The target was a type II toxin-antitoxin system toxin of the RelE/ParE family, from Enterobacterales.

Target sequence: MNEDEDEVEVYVVSAFSEKAQKEAVSDDSLLKAAEEIVNGLIDANLSGSLVKKRIASGNRNTGRSDGNRAIVSIKRGKKLFYLYLFSKKEKDNITKKELKALKEFGELMFSYSDEQLNDMVSKGVLRKL

Starting binder sequence: DDDEMTEEELAELKEVKEAEAAAKNLLKVKKKYGKKAKGTKAYKKAAANLKKKSKIAKKIFKKNKNNLRVQVAKVKFKPLKVEVAQ

Computed backbone of the complex, before any changes:
Amino acid sequence: MNEDEDEVEVYVVSAFSEKAQKEAVSDDSLLKAAEEIVNGLIDANLSGSLVKKRIASGNRNTGRSDGNRAIVSIKRGKKLFYLYLFSKKEKDNITKKELKALKEFGELMFSYSDEQLNDMVSKGVLRKL
Amino acid sequence: DDDEMTEEELAELKEVKEAEAAAKNLLKVKKKYGKKAKGTKAYKKAAANLKKKSKIAKKIFKKNKNNLRVQVAKVKFKPLKVEVAQ
């Protein structure tokens, strides 16, 4: 009766949101990228449920054409978490230390119930798009 | 070397772990005493400790917005506080 198989819930951790504002990465860009990720359009599969995705942005008047890169965890196409945003000007790729932390981060996000996620949104820990 | 945490970062993560432990302890007290937990001395002590540790942790989270390890710890801690408040 009620179908939820076509809808992905997209969450953004607060630190990602702050970075996205600085990099002029819009919510529309994040929603578009999330649809692409669910459909298998990713730049790299980093580890099981962690993917890397180039995100179109923002600072075009700086003369830099390279986009931002988001590290995203996704659980079976139903919940997608934007965990970490970086630009090419900051680094070429994430480090092994960062990858280890991001794997833990993704698993943590998968462990929360819908009620926990909703309350984290109300408390400003997460933003739901 | 690039993977090593500073002494300050280690100390701050320790403080956040203590806040996490305080929240888990309060949850244990709530489970032990059920609906009457809030009236017990054990609850009042655990809640006061969590309040103190939470204040410290919040400052650490605010100071370290660009530190991935601290932000993971924040996301780990915040749901425990929510669960305690239920």
């Amino acid at each position: 009766m009620n179908e939820d198989e076509d809808e992905v819930e997209v969450y953004v951790v607060s630190a990602f949101s702050e970075k996205a504002q600085k990099e002029a990465v819009s919510d529309d860009s994040l929603l578009k990228a999330a649809e692409e990720i669910v459909n298998g359009l990713i730049d790299a599969n980093l580890s099981g449920s962690l993917v890397k995705k180039r995100i179109a942005s923002g600072n075009r008047n700086t003369g830099r054409s390279d986009g931002n890169r988001a590290i995203v965890s996704i659980k079976r196409g139903k919940k997608l978490f934007y965990l970490y945003l970086f630009s090419k000007k900051e680094k070429d790729n994430i480090t092994k230390k960062e990858l280890k932390a991001l794997k833990e981060f993704g698993e943590l996000m998968f462990s929360y119930s819908d009620e926990q996620l909703n309350d984290m949104v109300s408390k400003g820990v997460l933003r739901k798009l | 070397d690039d993977d090593e945490m500073t002494e300050e970062e280690l100390a701050e993560l320790k403080e956040v772990k203590e806040a996490e432990a305080a929240a888990k302890n309060l949850l244990k007290v709530k489970k032990k005493y059920g609906k009457k937990a809030k009236g017990t001395k054990a609850y009042k002590k655990a809640a006061a400790n969590l309040k103190k540790k939470s204040k410290i942790a919040k400052k650490i989270f605010k100071k370290n917005k660009n530190n991935l390890r601290v932000q993971v710890a924040k996301v780990k801690f915040k749901p425990l506080k929510v669960e305690v408040a239920q």

All structures and rankings here were computed, and no binding measurement backs them.

The first variant, with asparagine in place of Leu68 and tryptophan in place of Lys76 in the binder's third helix, ranked far lower than the starting design. Leu68 had rested against the target's Tyr84, Glu98, Ala101, Leu102 and Phe105, while Lys76 had formed a salt bridge with Glu104. The variant could not be docked with confidence. Either a polar amide in a largely hydrophobic patch or the lost charge pair could have been responsible.

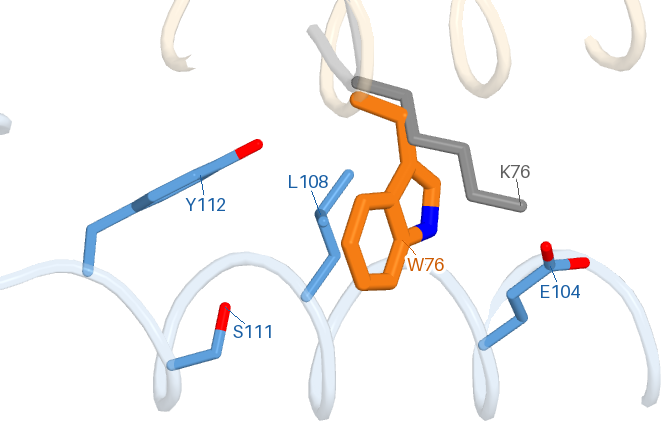
Tryptophan in place of Lys76, overlaid on the earlier pose near target Glu104, Leu108 and Tyr112, with the old side chain gray, the new orange and the target blue. The close-ups each come from a single predicted structure, whose polar contacts are dashed; a bond that most other predictions lack is treated as absent in the text.

Lysine in place of Gln71, in the same helix, also ranked far lower. The glutamine had packed against target Ala15, and the lysine variant found no reliable placement. This spot may have been unable to accommodate a longer, charged side chain.

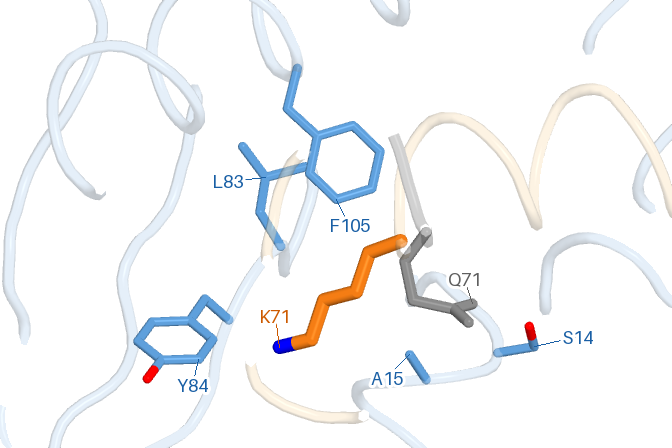
Lysine in place of Gln71, near target Ser14, Ala15 and Phe105.

With lysine in place of neighbouring Val72, the design ranked far higher. Valine had touched target Glu104 and Phe105; lysine kept both, reached Leu108 and formed a salt bridge with Glu104. Its hydrocarbon stem and charged tip probably suited this border between nonpolar and acidic surface. Elsewhere, binder Glu4 and Glu9 engaged target Lys97, while binder Val75 left Leu108. This variant became the parent sequence.

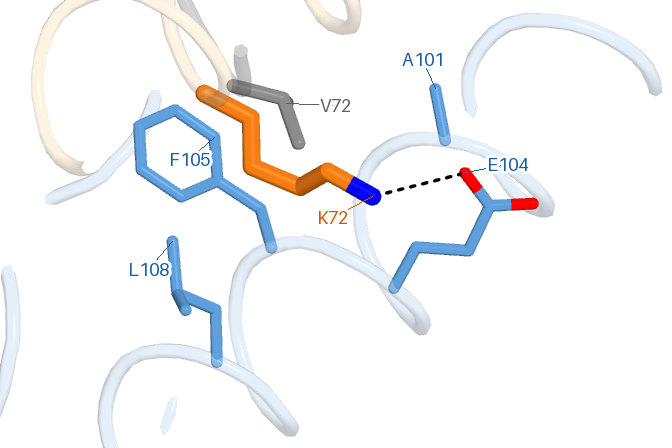
Lysine in place of Val72, beside target Glu104, Phe105 and Leu108.

Isoleucine in place of Leu68 left the ranking about level. Both isomers packed against target Tyr84, Glu98, Ala101 and Leu102, so the patch seemed indifferent to where the side chain branched. The mutation was not kept.

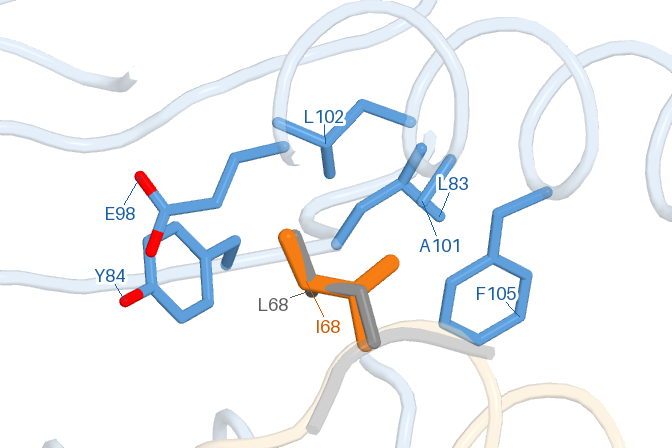
Isoleucine in place of Leu68, among target Tyr84, Glu98, Ala101 and Leu102.

A variant combining glutamate in place of Met5 with tryptophan in place of Gln71 ranked far lower and had no dependable docked structure. Met5, in the binder's opening loop, had only grazed target Lys97. Crowding by the bulky indole near target Ala15 seemed the likelier cause, although the mutations were not separated.

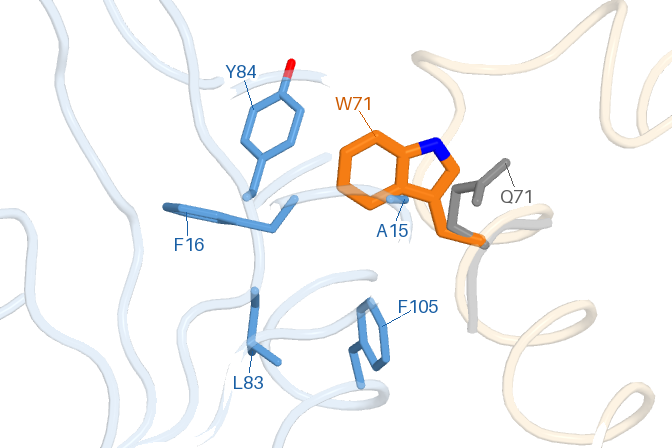
Tryptophan in place of Gln71, near target Ala15, Phe16 and Phe105.

Tyrosine in place of Glu4, together with valine in place of Pro79, ranked far lower too. In the opening loop, Glu4's backbone hydrogen bond to target Lys97 disappeared. In the third helix, Pro79 had lain against target Met120 and Val125, whereas Val79 met Ala15 and Phe105. The whole binder had adopted a different pose, and neither mutation could be blamed individually.

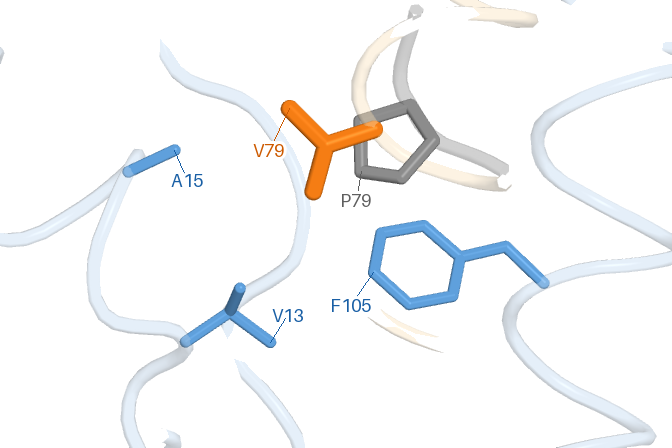
Valine in place of Pro79, with the old binder overlaid on the new pose, near target Val13, Ala15 and Phe105.

The design again ranked far lower with proline in place of Glu9, in the binder's first helix. Glutamate's salt bridge to target Lys97 vanished, as did the hydrogen bond from binder Glu4. Proline has neither a charge nor a backbone amide hydrogen, so it may have both removed an anchor and disturbed the helix.

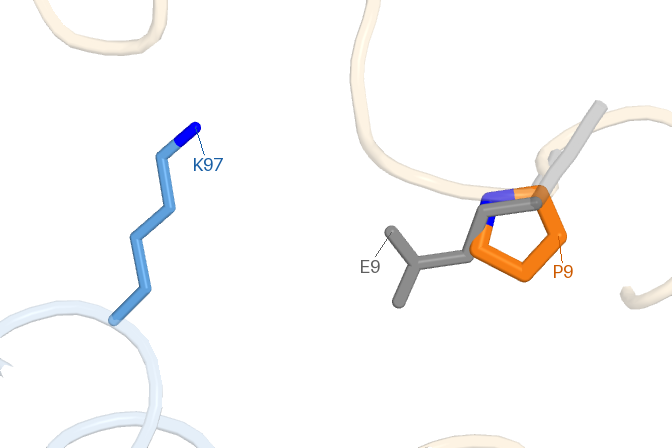
Proline in place of Glu9, with target Lys97.

Leucine in place of Lys58, paired with isoleucine in place of Leu68, ranked higher. Position 58, in the binder's second helix, had no lasting target contact before or after, and Ile68 kept leucine's partners. Since Ile68 alone had made little difference, the gain presumably came from Leu58 or the combination, though the contacts did not explain it. Both mutations entered the parent sequence.

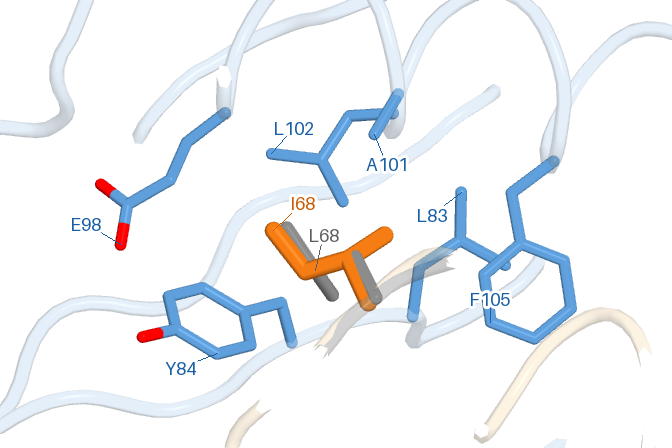
Isoleucine in place of Leu68, beside target Tyr84, Leu102 and Phe105.

Restoring valine in place of Lys72 produced a variant that ranked far lower. The short side chain retained only target Phe105, giving up Leu108 and the Glu104 salt bridge. Binder Val75 regained Leu108, apparently without making up for the loss.

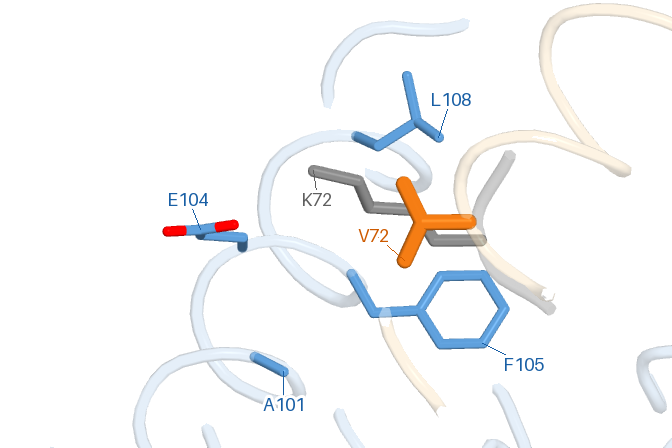
Valine in place of Lys72, near target Glu104, Phe105 and Leu108.

Tyrosine in place of Gln71 ranked far lower. Where glutamine had sat against target Ala15, the aromatic ring left the binder without a convincing placement. Like lysine and tryptophan, tyrosine is larger than glutamine, which suggested that space there was limited.

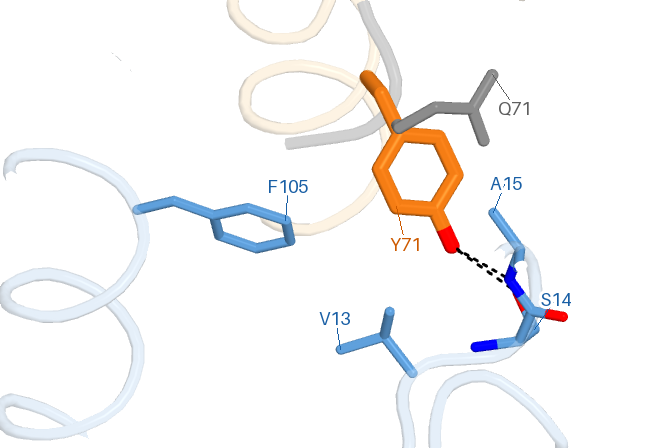
Tyrosine in place of Gln71, near target Val13, Ser14, Ala15 and Phe105.

Histidine in place of Arg69, in the third helix, likewise ranked far lower. In the parent sequence, arginine had packed on target Ala101 and paired with Glu104, despite lying near the positively charged Lys100. Histidine, shorter and mostly neutral, kept only Ala101, and binder Glu9 lost its bridge to Lys97. The missing charge pairs probably outweighed any relief from repulsion.

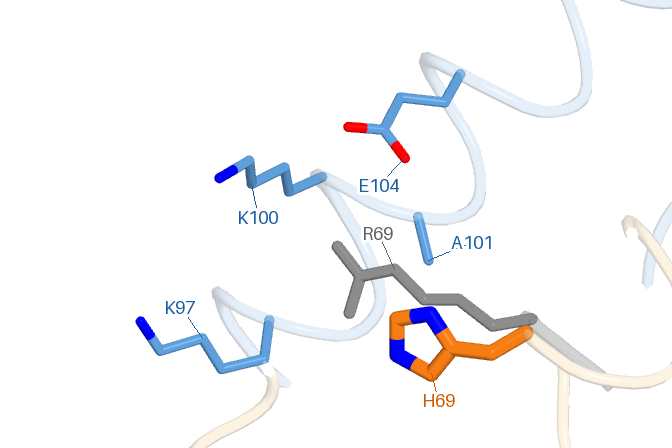
Histidine in place of Arg69, near target Lys100, Ala101 and Glu104.

The variant with methionine in place of Glu4 and lysine in place of Arg69 ranked lower. Met4 lost the backbone hydrogen bond to target Lys97. Lys69 stayed against Ala101 but, although positive, did not pair with Glu104. Arginine's reach and broad guanidinium group may therefore have mattered, but the loop mutation could also have contributed.

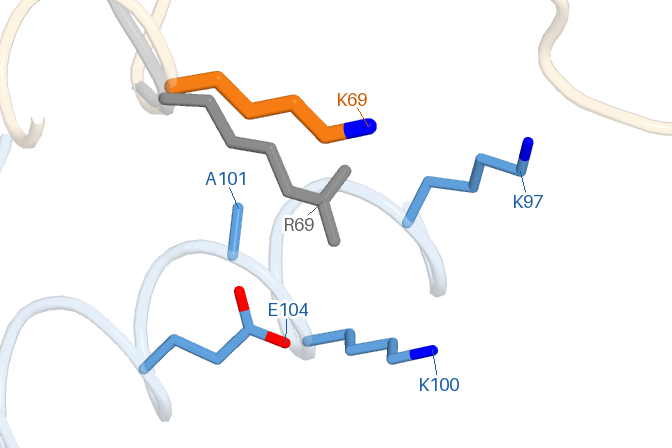
Lysine in place of Arg69, near target Lys97, Ala101 and Glu104.

With leucine in place of Lys72, the design ranked lower, though by less than with valine. Leucine preserved the packing on target Glu104, Phe105 and Leu108 but could not form the salt bridge. The comparison suggested that length supplied part of lysine's advantage and charge supplied more on top.

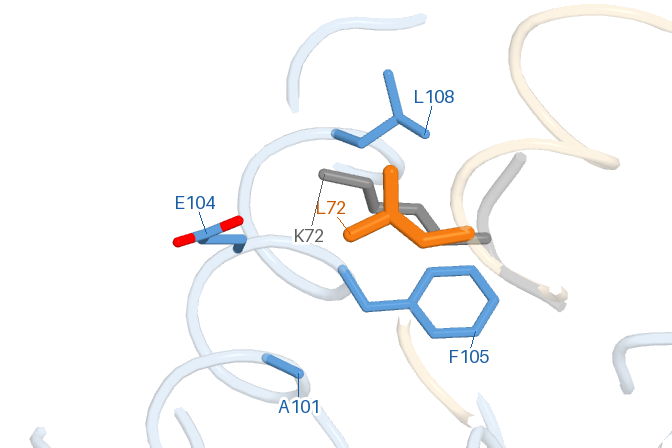
Leucine in place of Lys72, against target Glu104, Phe105 and Leu108.

Arginine in place of Pro79 ranked higher and was carried into the parent sequence. It kept target Met120 and exchanged Val125 for Tyr112. No salt bridge appeared, so the benefit may have come from a long side chain lying against the tyrosine, or from removing a proline from the third helix.

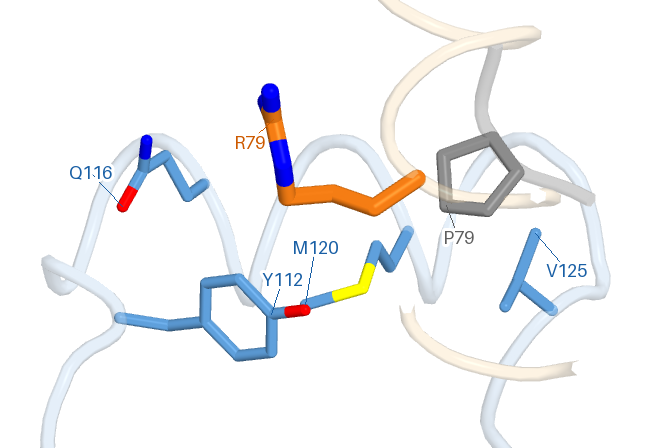
Arginine in place of Pro79, among target Tyr112, Gln116, Met120 and Val125.

Valine in place of Thr6 ranked about the same and was not adopted. Neither residue held a steady target contact from the opening loop, consistent with a position that contributed little to the interface.

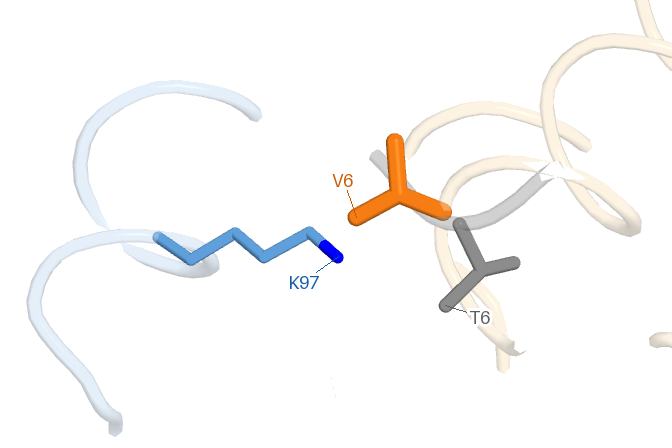
Valine in place of Thr6, with target Lys97.

Phenylalanine in place of Ile68, combined with arginine in place of Lys76, ranked lower. Phe68 touched the same target residues as isoleucine, and position 76 merely brushed Leu108 and Tyr112 with either side chain. Binder Gln71 gained contact with Phe105, and Val75 with Leu108. The ring may have fitted less comfortably, but the contacts gave no clear explanation and neither mutation was tested alone.

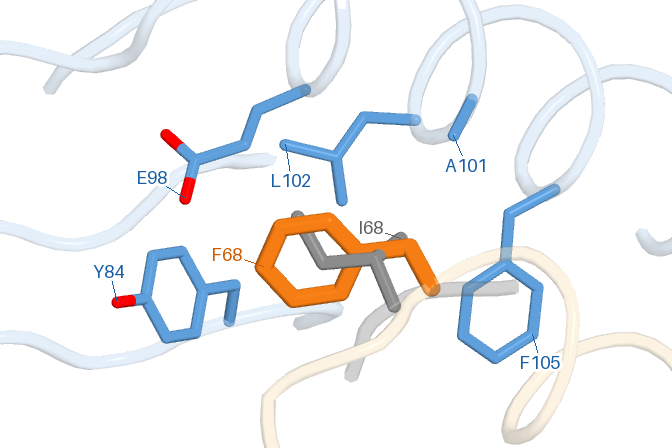
Phenylalanine in place of Ile68, among target Tyr84, Ala101, Leu102 and Phe105.

The best design overall carried Leu58, Ile68, Lys72 and Arg79. It ranked far higher than the starting design, and its interface was predicted with confidence.

Final binder sequence: DDDEMTEEELAELKEVKEAEAAAKNLLKVKKKYGKKAKGTKAYKKAAANLKKKSKIALKIFKKNKNNIRVQKAKVKFKRLKVEVAQ

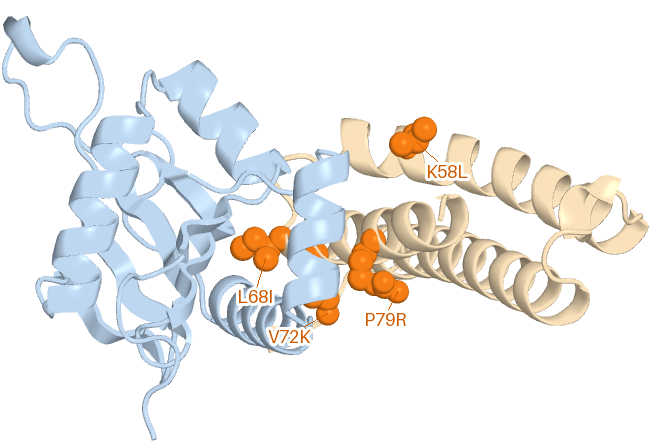
The final complex, with the target pale blue, the binder pale orange and the side chains that differ from the start as orange spheres.

The predictions favored a binder whose third helix combined nonpolar packing with well-placed positive charges. Position 68 suited leucine or isoleucine against target Tyr84, Ala101 and Leu102. Arg69 and Lys72 both paired with target Glu104, with the lysine's stem also covering Phe105 and Leu108. Gln71 fitted beside target Ala15, and arginine at 79 did better than proline near Tyr112 and Met120. Outside that helix, the models favored glutamate at 9, facing target Lys97, and leucine at 58 alongside Ile68, for reasons that remained unclear. Binder Val75, against target Val13, Phe105 and Met109, and Lys74, hydrogen-bonded to Ser14, also belonged to the interface but were never varied.

The predictions argued against larger side chains at 71, short or uncharged ones at 72, proline at 9, and replacements for Arg69 that gave up Glu104. Asparagine and phenylalanine at 68 were also suspect, though each appeared only alongside another mutation.